# Shaping an antibody Fv against a Nocardia recombinase domain protein

The target is a resolvase/invertase-type recombinase catalytic domain-containing protein from Nocardia: MTLKPIAVGYLRRDIAGVAQPWNETQIRSLARRLGYNLAKTVVFGASTAHPVPELIEAARRAKADAVIVPSVTHFDGNAVPGELTRVVDVVTVSPEETYARWSLNPTRWSDHTPDPT

The starting Fv, with its heavy and light chains each numbered sequentially: VH: EVQLQESGPSLVKPSQTLSLTCSVTGDSISSNSWSWIRKFPGNKLEYMGYIYDDGDTDYHPSLKSRISITRDTSKNQHYLQLSSVTTEDTATYYCANGLFNYWGEGTLVTVSA VL: DIVLTQSPATLSVTPGDSVSLSCRASQSVDEFFHWYQQKSHESPRLLIKYISELESGIPSRFSGSGSGTDFTLSINSVETEDFGMYFCQQLEGNTATFGGGTKLEIK

Structure prediction before any mutation:
């Protein structure tokens, strides 16, 4: 067993629609290329009341270093949630970008995060 | 290897319900998504609808009032029903997986009085 | 809904020719744009995925390009096995849309 960092995939079915299998393929491919062990991909629907807290819990349970998503459109507000980057890196597939977690103190945002502190 | 095979009647009368079966081997239908597509005379392809790995469905808006896609995981089959058919529904019907990269052989269904 | 318009409807060529097939979308589409081949009496076969990525097992003489509303399938040095129908496809929301097809036939 290698000590690869762990990733969790994430997508919303109501955003992905019939492209969901293609999104899952892209997430697996990117995880492999970036050297992650992809533990699983979490799929939520429009009826999921609190998707970001639930995603954080799934990532914590998997001991994930990153969450990989098709794009920021899978988050409300079309931006990476600050509460997520407090605990994991977030990697988007298209465009390919990494939103680094901040591990020492309350979050300092890049231009791509909606809630600077 | 995933293989798909359509089956059902080749002739259906107008106003009846067209019913087709897709039998899948080499994969469990509950671990993938599946779709129905039809090809009209004149080589036009039309996506009809989709069934997700959890059994939820989405249908093309033009067919939504007449279409039903269901499954039986114990038989590893999924099913298409299209109600109130007309001669305009004459086509070759295909089932495919969620990536549209595995297709059945197709079955011609003629709607005729 | 997005409409995909393929041109030409029919393309007559001699084996060895290089050809390009056009697909135009009525609105901008994202990367979920794919190309399929269907030969007589066969099921559709995926050729190109994500605009330009060759599906496993597809010969390198096939290539895809484009963005926004304009997409092209190119075949470098057509072989006799390449004759048949070619369809573009786009996925958006809960709907897949296919183009009207281009028939590639021997001259």
């Amino acid at each position: 067993m290698t000590l690869k960092p762990i990733a969790v995939g994430y997508l919303r079915r109501d955003i992905a629609g019939v492209a969901q299998p293609w999104n899952e393929t892209q997430i697996r491919s990117l995880a492999r290329r970036l050297g992650y062990n992809l533990a699983k991909t979490v799929v939520f629907g429009a009826s999921t009341a609190h998707p970001v807290p639930e995603l954080i819990e799934a990532a914590r349970r998997a001991k994930a270093d990153a969450v990989i998503v098709p794009s920021v459109t899978h988050f409300d507000g079309n931006a990476v949630p600050g509460e997520l980057t407090r605990v994991v890196d977030v990697v988007t597939v298209s465009p390919e970008e990494t939103y680094a977690r901040w591990s020492l103190n309350p979050t300092r945002w890049s231009d791509h995060t909606p809630d600077p502190t | 290897e995933v293989q798909l095979q359509e089956s059902g009647p080749s002739l259906v009368k107008p106003s009846q319900t067209l019913s087709l079966t897709c039998s899948v081997t080499g994969d469990s239908i509950s671990s993938n998504s599946w779709s129905w597509i039809r090809k009209f005379p004149g080589n036009k392809l039309e996506y009809m609808g989709y069934i997700y790995d959890d059994g939820d469905t989405d249908y093309h808006p033009s067919l939504k009032s007449r279409i039903s896609i269901t499954r039986d995981t114990s038989k590893n089959q999924h099913y298409l029903q299209l109600s109130s058919v007309t001669t305009e529904d004459t086509a070759t019907y295909y089932c495919a997986n969620g990536l549209f990269n595995y297709w059945g052989e197709g079955t011609l269904v003629t709607v005729s009085a | 809904d997005i409409v995909l318009t393929q041109s030409p409807a029919t393309l007559s060529v001699t084996p060895g020719d290089s050809v390009s097939l056009s697909c135009r979308a009525s609105q901008s589409v994202d990367e979920f744009f794919h190309w399929y081949q269907q030969k007589s009496h066969e099921s559709p076969r995926l050729l190109i995925k994500y605009i330009s990525e060759l599906e496993s097992g597809i010969p390198s003489r096939f290539s895809g390009s484009g963005s926004g509303t304009d997409f092209t399938l190119s075949i470098n040095s057509v072989e006799t096995e390449d004759f048949g129908m070619y369809f573009c496809q786009q996925l958006e929301g809960n709907t897949a849309t296919f183009g009207g097809g281009t028939k590639l036939e021997i001259k």

Every structure and every effect on binding described here is a computed prediction, not a measurement.

## The CDR1 loops and heavy CDR3

The first design changes S to E at heavy position 31 and F to Y at light position 32. Heavy S31 has no lasting target contact, while light F32 rests against target A19, W22 and Q26. Basically, the pair moves predicted binding nowhere, so the starting Fv remains the template, the design we build on. Heavy E31 finds no steady partner either. Light Y32 adds hydrogen bonds to target N23 and Q26, but light E31 loses its own to Q26, so gain and loss may cancel.

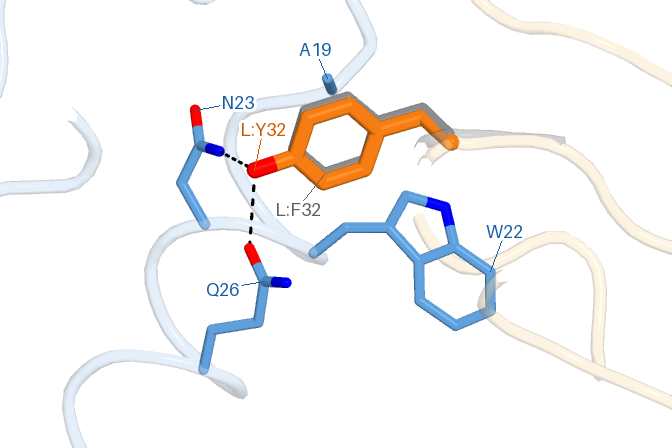
F to Y at light position 32, with the old side chain gray, the new one orange, and target A19, W22, N23 and Q26 blue. The close-ups each come from a single predicted structure, whose polar contacts are dashed; a bond that most other predictions lack is treated as absent in the text.

Next comes L to G at heavy position 99, in CDR3, where the leucine lies against target P21 and W22. This variant gains a great deal of predicted affinity and becomes the template. The heavy G99 backbone hydrogen-bonds to target T25, heavy G98 bonds backbone to backbone with target W22, and heavy S31 and N32 bond to target R28. In exchange, heavy Y52 leaves target R13 and G17, and heavy D53 loses its salt bridge to R13. Removing the side chain probably lets the loop settle closer to the target helix.

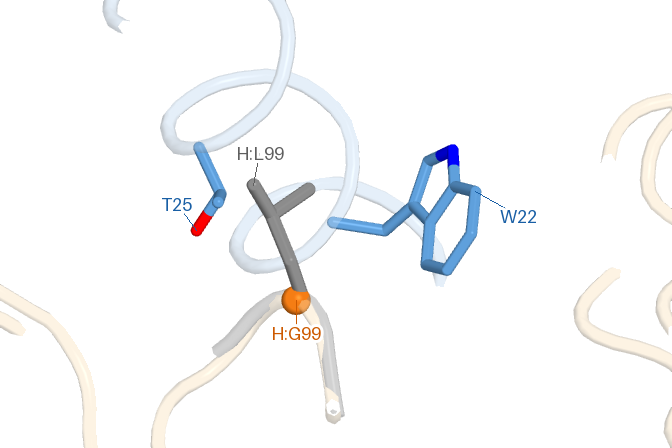
L to G at heavy position 99 near target W22 and T25, with the old binder overlaid on the new pose.

One residue along, G to T at heavy position 98 alters the glycine whose backbone bonds to target W22. The variant shows sharply reduced predicted binding and is dropped. No reliable bound arrangement emerges, so there are no new contacts to read. A branched side chain may not fit this close to the helix.

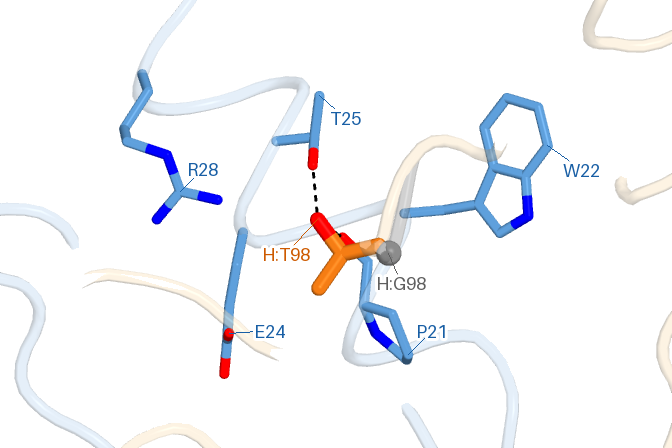
G to T at heavy position 98, with target P21, W22, E24, T25 and R28.

G to Y at heavy position 99 puts a ring where the backbone bonds to target T25. The swap is expected to leave the Fv a much weaker binder, so glycine stays. The tyrosine lies against target P21, W22 and T25, and the salt bridge from heavy D53 to target R13 returns, but the bonds to target R28 vanish. This resembles the leucine arrangement, suggesting that bulk holds the loop away.

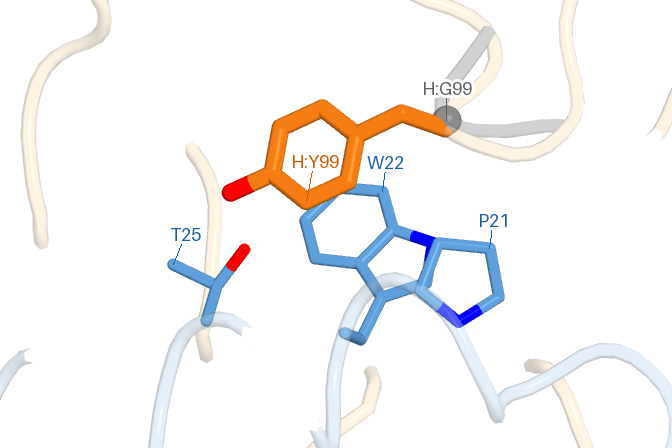
G to Y at heavy position 99 near target P21, W22 and T25, with the old binder overlaid on the new pose.

## Around target W22, N23 and R28

The next design pairs Y to I at light position 50 with N to A at light position 94. Light Y50, in CDR2, hydrogen-bonds to target W22 and nestles against W22, V93 and S94, while light N94, in CDR3, only grazes target V18. Together they push predicted binding steeply downward, and neither is kept. The Fv cannot be placed with confidence. Losing the well-connected tyrosine seems the likelier cause, though this design cannot separate the two.

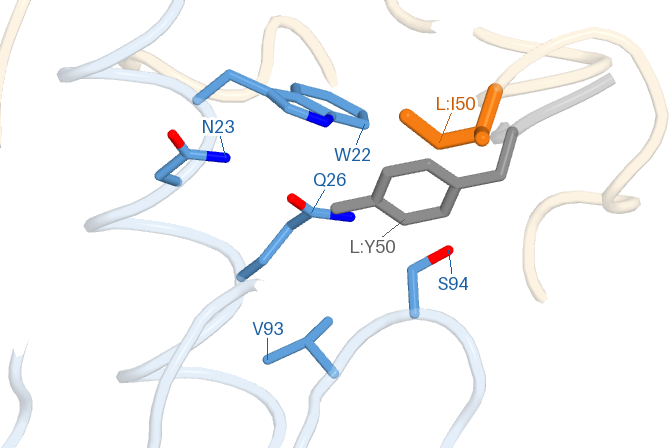
Y to I at light position 50, with target W22, N23, Q26, V93 and S94.

N to K at heavy position 32 replaces a CDR1 residue that hydrogen-bonds to target R28. The variant loses much of its predicted affinity and is set aside. Lysine finds no steady partner, and the backbone bonds from heavy S31 to target R28 and heavy G98 to target W22 also go. Its positive charge plausibly repels the arginine.

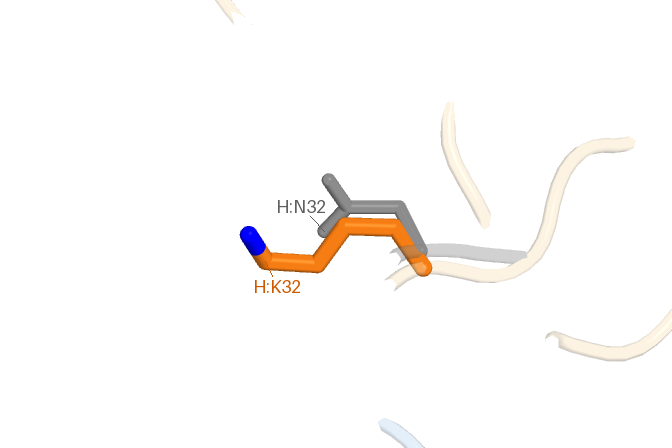
N to K at heavy position 32, with the old binder overlaid on the new pose and no target residue near enough to draw.

Now F to Y at light position 32 is made alone, where the phenylalanine currently touches target A19, W22 and N23. The variant shows improved predicted binding and becomes the template. The ring keeps those contacts and adds a hydrogen bond to target N23, the likely source of the gain. The first design had both a different template and a second mutation, either of which could have hidden this benefit.

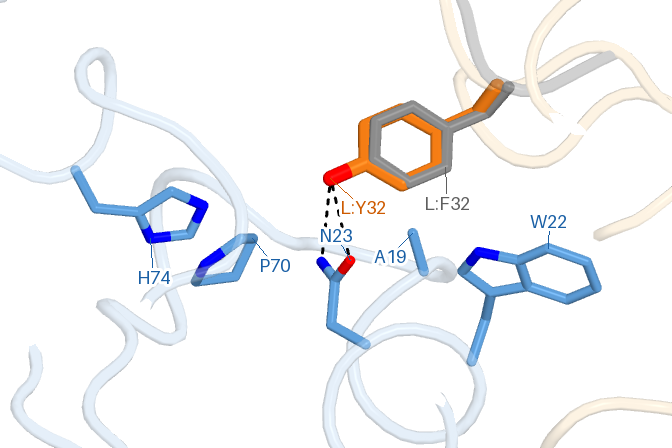
F to Y at light position 32, with target A19, W22, N23, P70 and H74.

## Heavy CDR2, heavy CDR3 and their neighbours

Y to T at heavy position 52 comes with G to V at heavy position 98. The CDR2 tyrosine leans on target Q20, and the glycine skims target P21, W22 and T25. Swapping in both leaves a far weaker predicted binder, and the template stands. There is no dependable pose to inspect. Valine branches like threonine, so crowding at heavy 98 is plausible, but the lost ring may matter too.

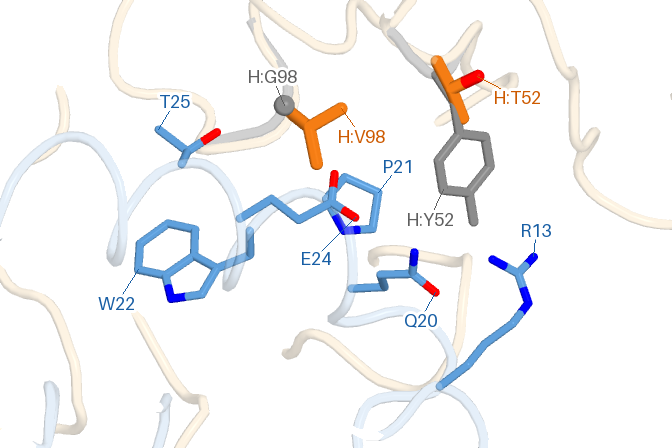
G to V at heavy position 98 and Y to T at heavy position 52, overlaid on the earlier pose near target R13, Q20, P21, W22, E24 and T25.

Another design combines Y to W at heavy position 50, which touches target P21, with H to M at light position 34, which touches target W22. Predicted binding basically stays put, and so does the template. Tryptophan covers target V18 as well as P21, methionine still meets target W22, and light E31 gains a hydrogen bond to target S94. Both sites seem to tolerate replacements that preserve their packing, at least together.

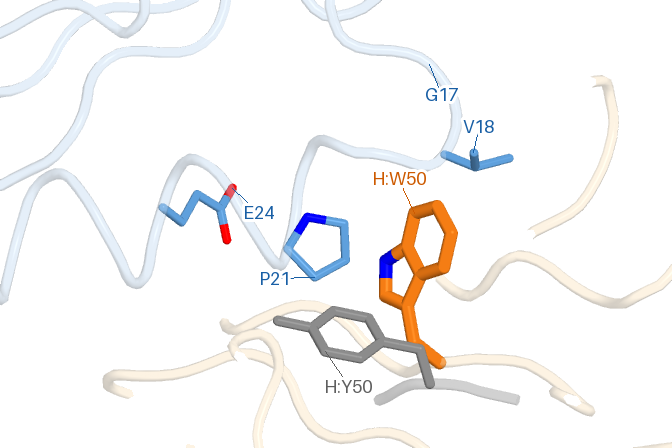
Y to W at heavy position 50, with target G17, V18, P21 and E24.

F to Q at heavy position 100 changes a CDR3 residue that only brushes target W22. The variant suffers a large loss of predicted affinity and is discarded. No trustworthy pose results, and so faint a contact does not explain the loss. The ring may support the loop or the pairing of heavy and light chains.

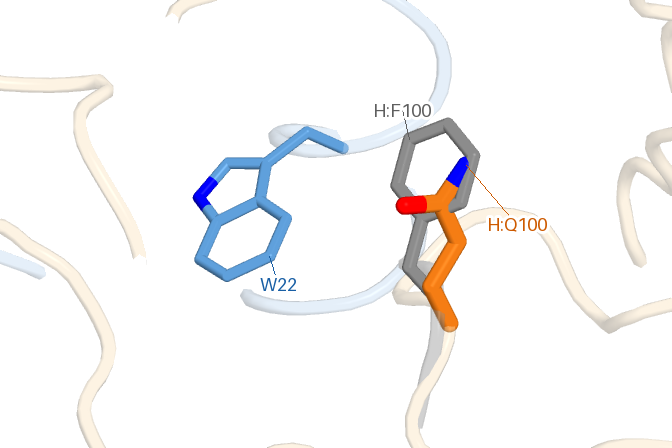
F to Q at heavy position 100, overlaid on the earlier pose beside target W22.

G to Y at heavy position 99 returns, now on the template carrying light Y32, where the glycine backbone still bonds to target T25. The variant shows greatly reduced predicted binding, and glycine is retained. This time no convincing placement appears at all, consistent with a lack of room for the ring.

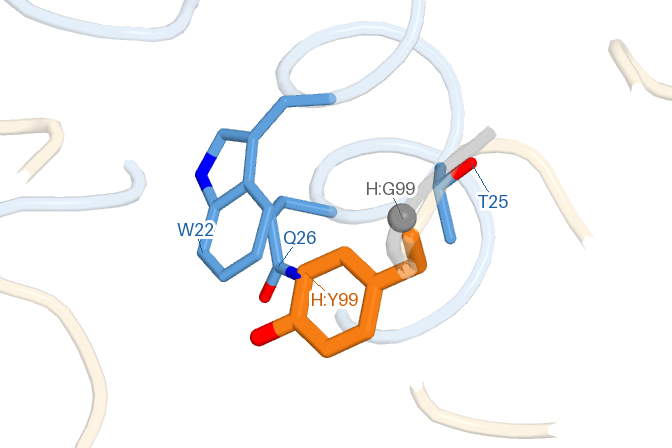
G to Y at heavy position 99, overlaid on the earlier pose near target W22, T25 and Q26.

N to L at heavy position 32 and G to P at heavy position 99 replace residues that hydrogen-bond to target R28 and T25, respectively. These swaps are expected to leave a much weaker binder and are not carried forward. Leucine makes no lasting contact, while proline touches target P21 and W22 without bonding to T25. Heavy S33 also loses its bond to target E24. Either mutation could be responsible: leucine's side chain cannot hydrogen-bond, and proline stiffens the backbone and removes its NH.

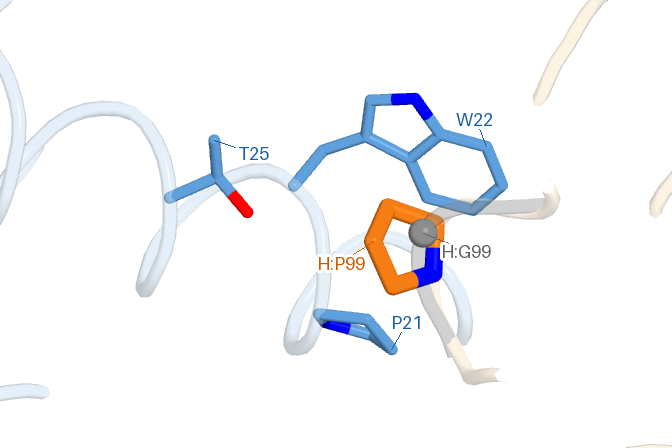
G to P at heavy position 99 near target P21, W22 and T25, with the old binder overlaid on the new pose.

## Around target V18 and T25

In light CDR3, E to S at position 92 and A to V at position 96 alter residues that scarcely reach target V18. The pair pushes predicted binding upward, and both mutations enter the template. Light V96 now sits against target V18, while light S92 has no steady contact. A closer hydrophobic fit is a reasonable explanation, but removing the glutamate may contribute, and neither mutation is tested alone.

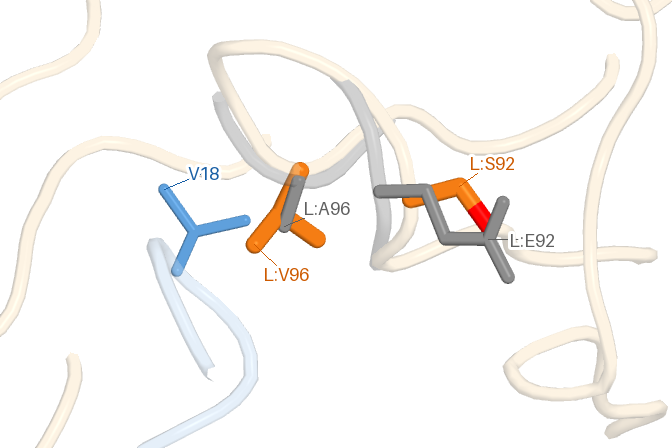
A to V at light position 96 and E to S at light position 92, with target V18.

Y to H at heavy position 50 accompanies G to D at heavy position 99. The tyrosine touches target P21 and bonds to the backbone of target V18, and the glycine backbone bonds to target T25. The variant loses a great deal of predicted affinity, leaving the template unchanged. Histidine keeps only the P21 contact. Aspartate touches target W22 and bonds to T25, yet heavy S31 and S33 lose their bonds to target R28 and E24. A side chain at heavy 99 may again displace its neighbours, though the histidine could share the blame.

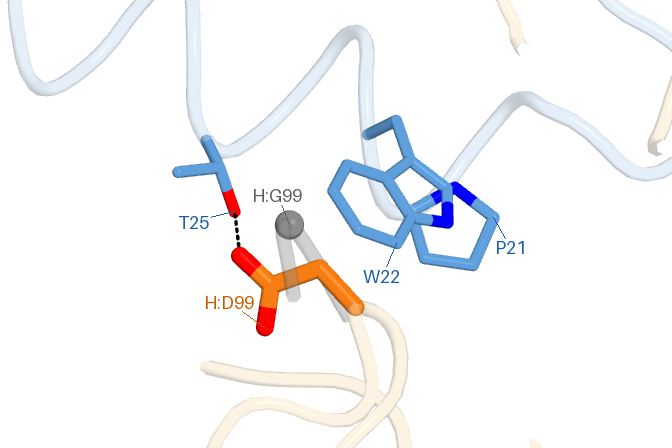
G to D at heavy position 99, with target P21, W22 and T25.

## Light CDR2

Y to V at light position 50 replaces the tyrosine that hydrogen-bonds to target W22 and lies against W22, Q26, V93 and S94. The variant shows far poorer predicted binding and is not kept. Valine makes only glancing contact with target W22 and S94, and is probably too short to fill the site.

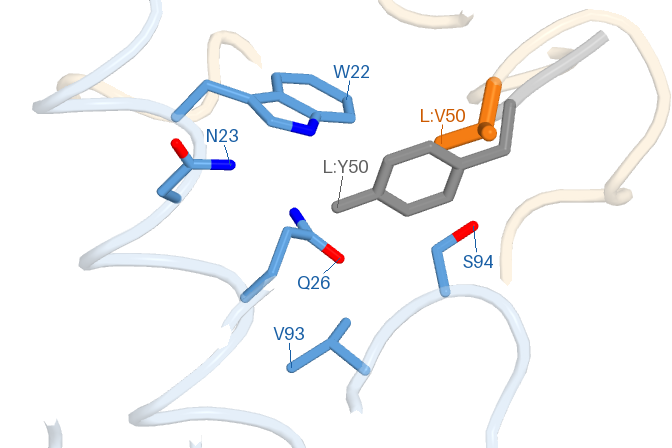
Y to V at light position 50, with target W22, N23, Q26, V93 and S94.

Y to F at light position 50 takes the hydroxyl off that same tyrosine. Swapping in phenylalanine is predicted to leave a much weaker binder, so tyrosine stays. The ring still meets target W22, Q26, V93 and S94, but the hydrogen bond to W22 is gone. That points to the hydroxyl, which valine and isoleucine also lack.

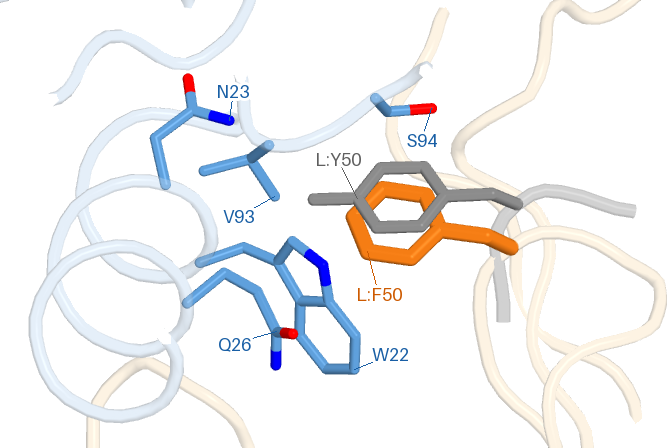
Y to F at light position 50, with target W22, N23, Q26, V93 and S94.

## The whole interface

The best design carries L to G at heavy position 99 and, in the light chain, F to Y at position 32, E to S at position 92 and A to V at position 96. Its interface is modelled with confidence, and its predicted binding is far better than the starting Fv's.

Its sequence: VH: EVQLQESGPSLVKPSQTLSLTCSVTGDSISSNSWSWIRKFPGNKLEYMGYIYDDGDTDYHPSLKSRISITRDTSKNQHYLQLSSVTTEDTATYYCANGGFNYWGEGTLVTVSA VL: DIVLTQSPATLSVTPGDSVSLSCRASQSVDEYFHWYQQKSHESPRLLIKYISELESGIPSRFSGSGSGTDFTLSINSVETEDFGMYFCQQLSGNTVTFGGGTKLEIK

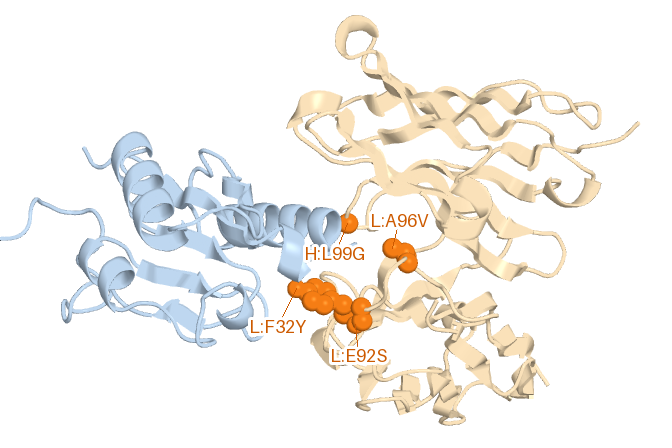
The final complex, with the target pale blue, the binder pale orange and the side chains that differ from the start as orange spheres.

The predictions favor a binder that hugs the target helix from A19 to R28 and surrounds its W22, here with light Y32, H34, L46, K49, Y50 and L91. They prefer tyrosine at light 50 and 32, where a ring supplies packing and a hydroxyl supplies a hydrogen bond. Near target V18, they favor light V96 together with S92.

On the heavy chain, they favor glycine at 98 and 99, a neutral hydrogen-bonding asparagine at 32 facing target R28, and phenylalanine at 100 despite its slight contact. Heavy W50 with light M34 is tolerated. They argue against side chains at heavy 98 or 99, positive charge at heavy 32, glutamine at heavy 100, and losing the hydroxyl at light 50.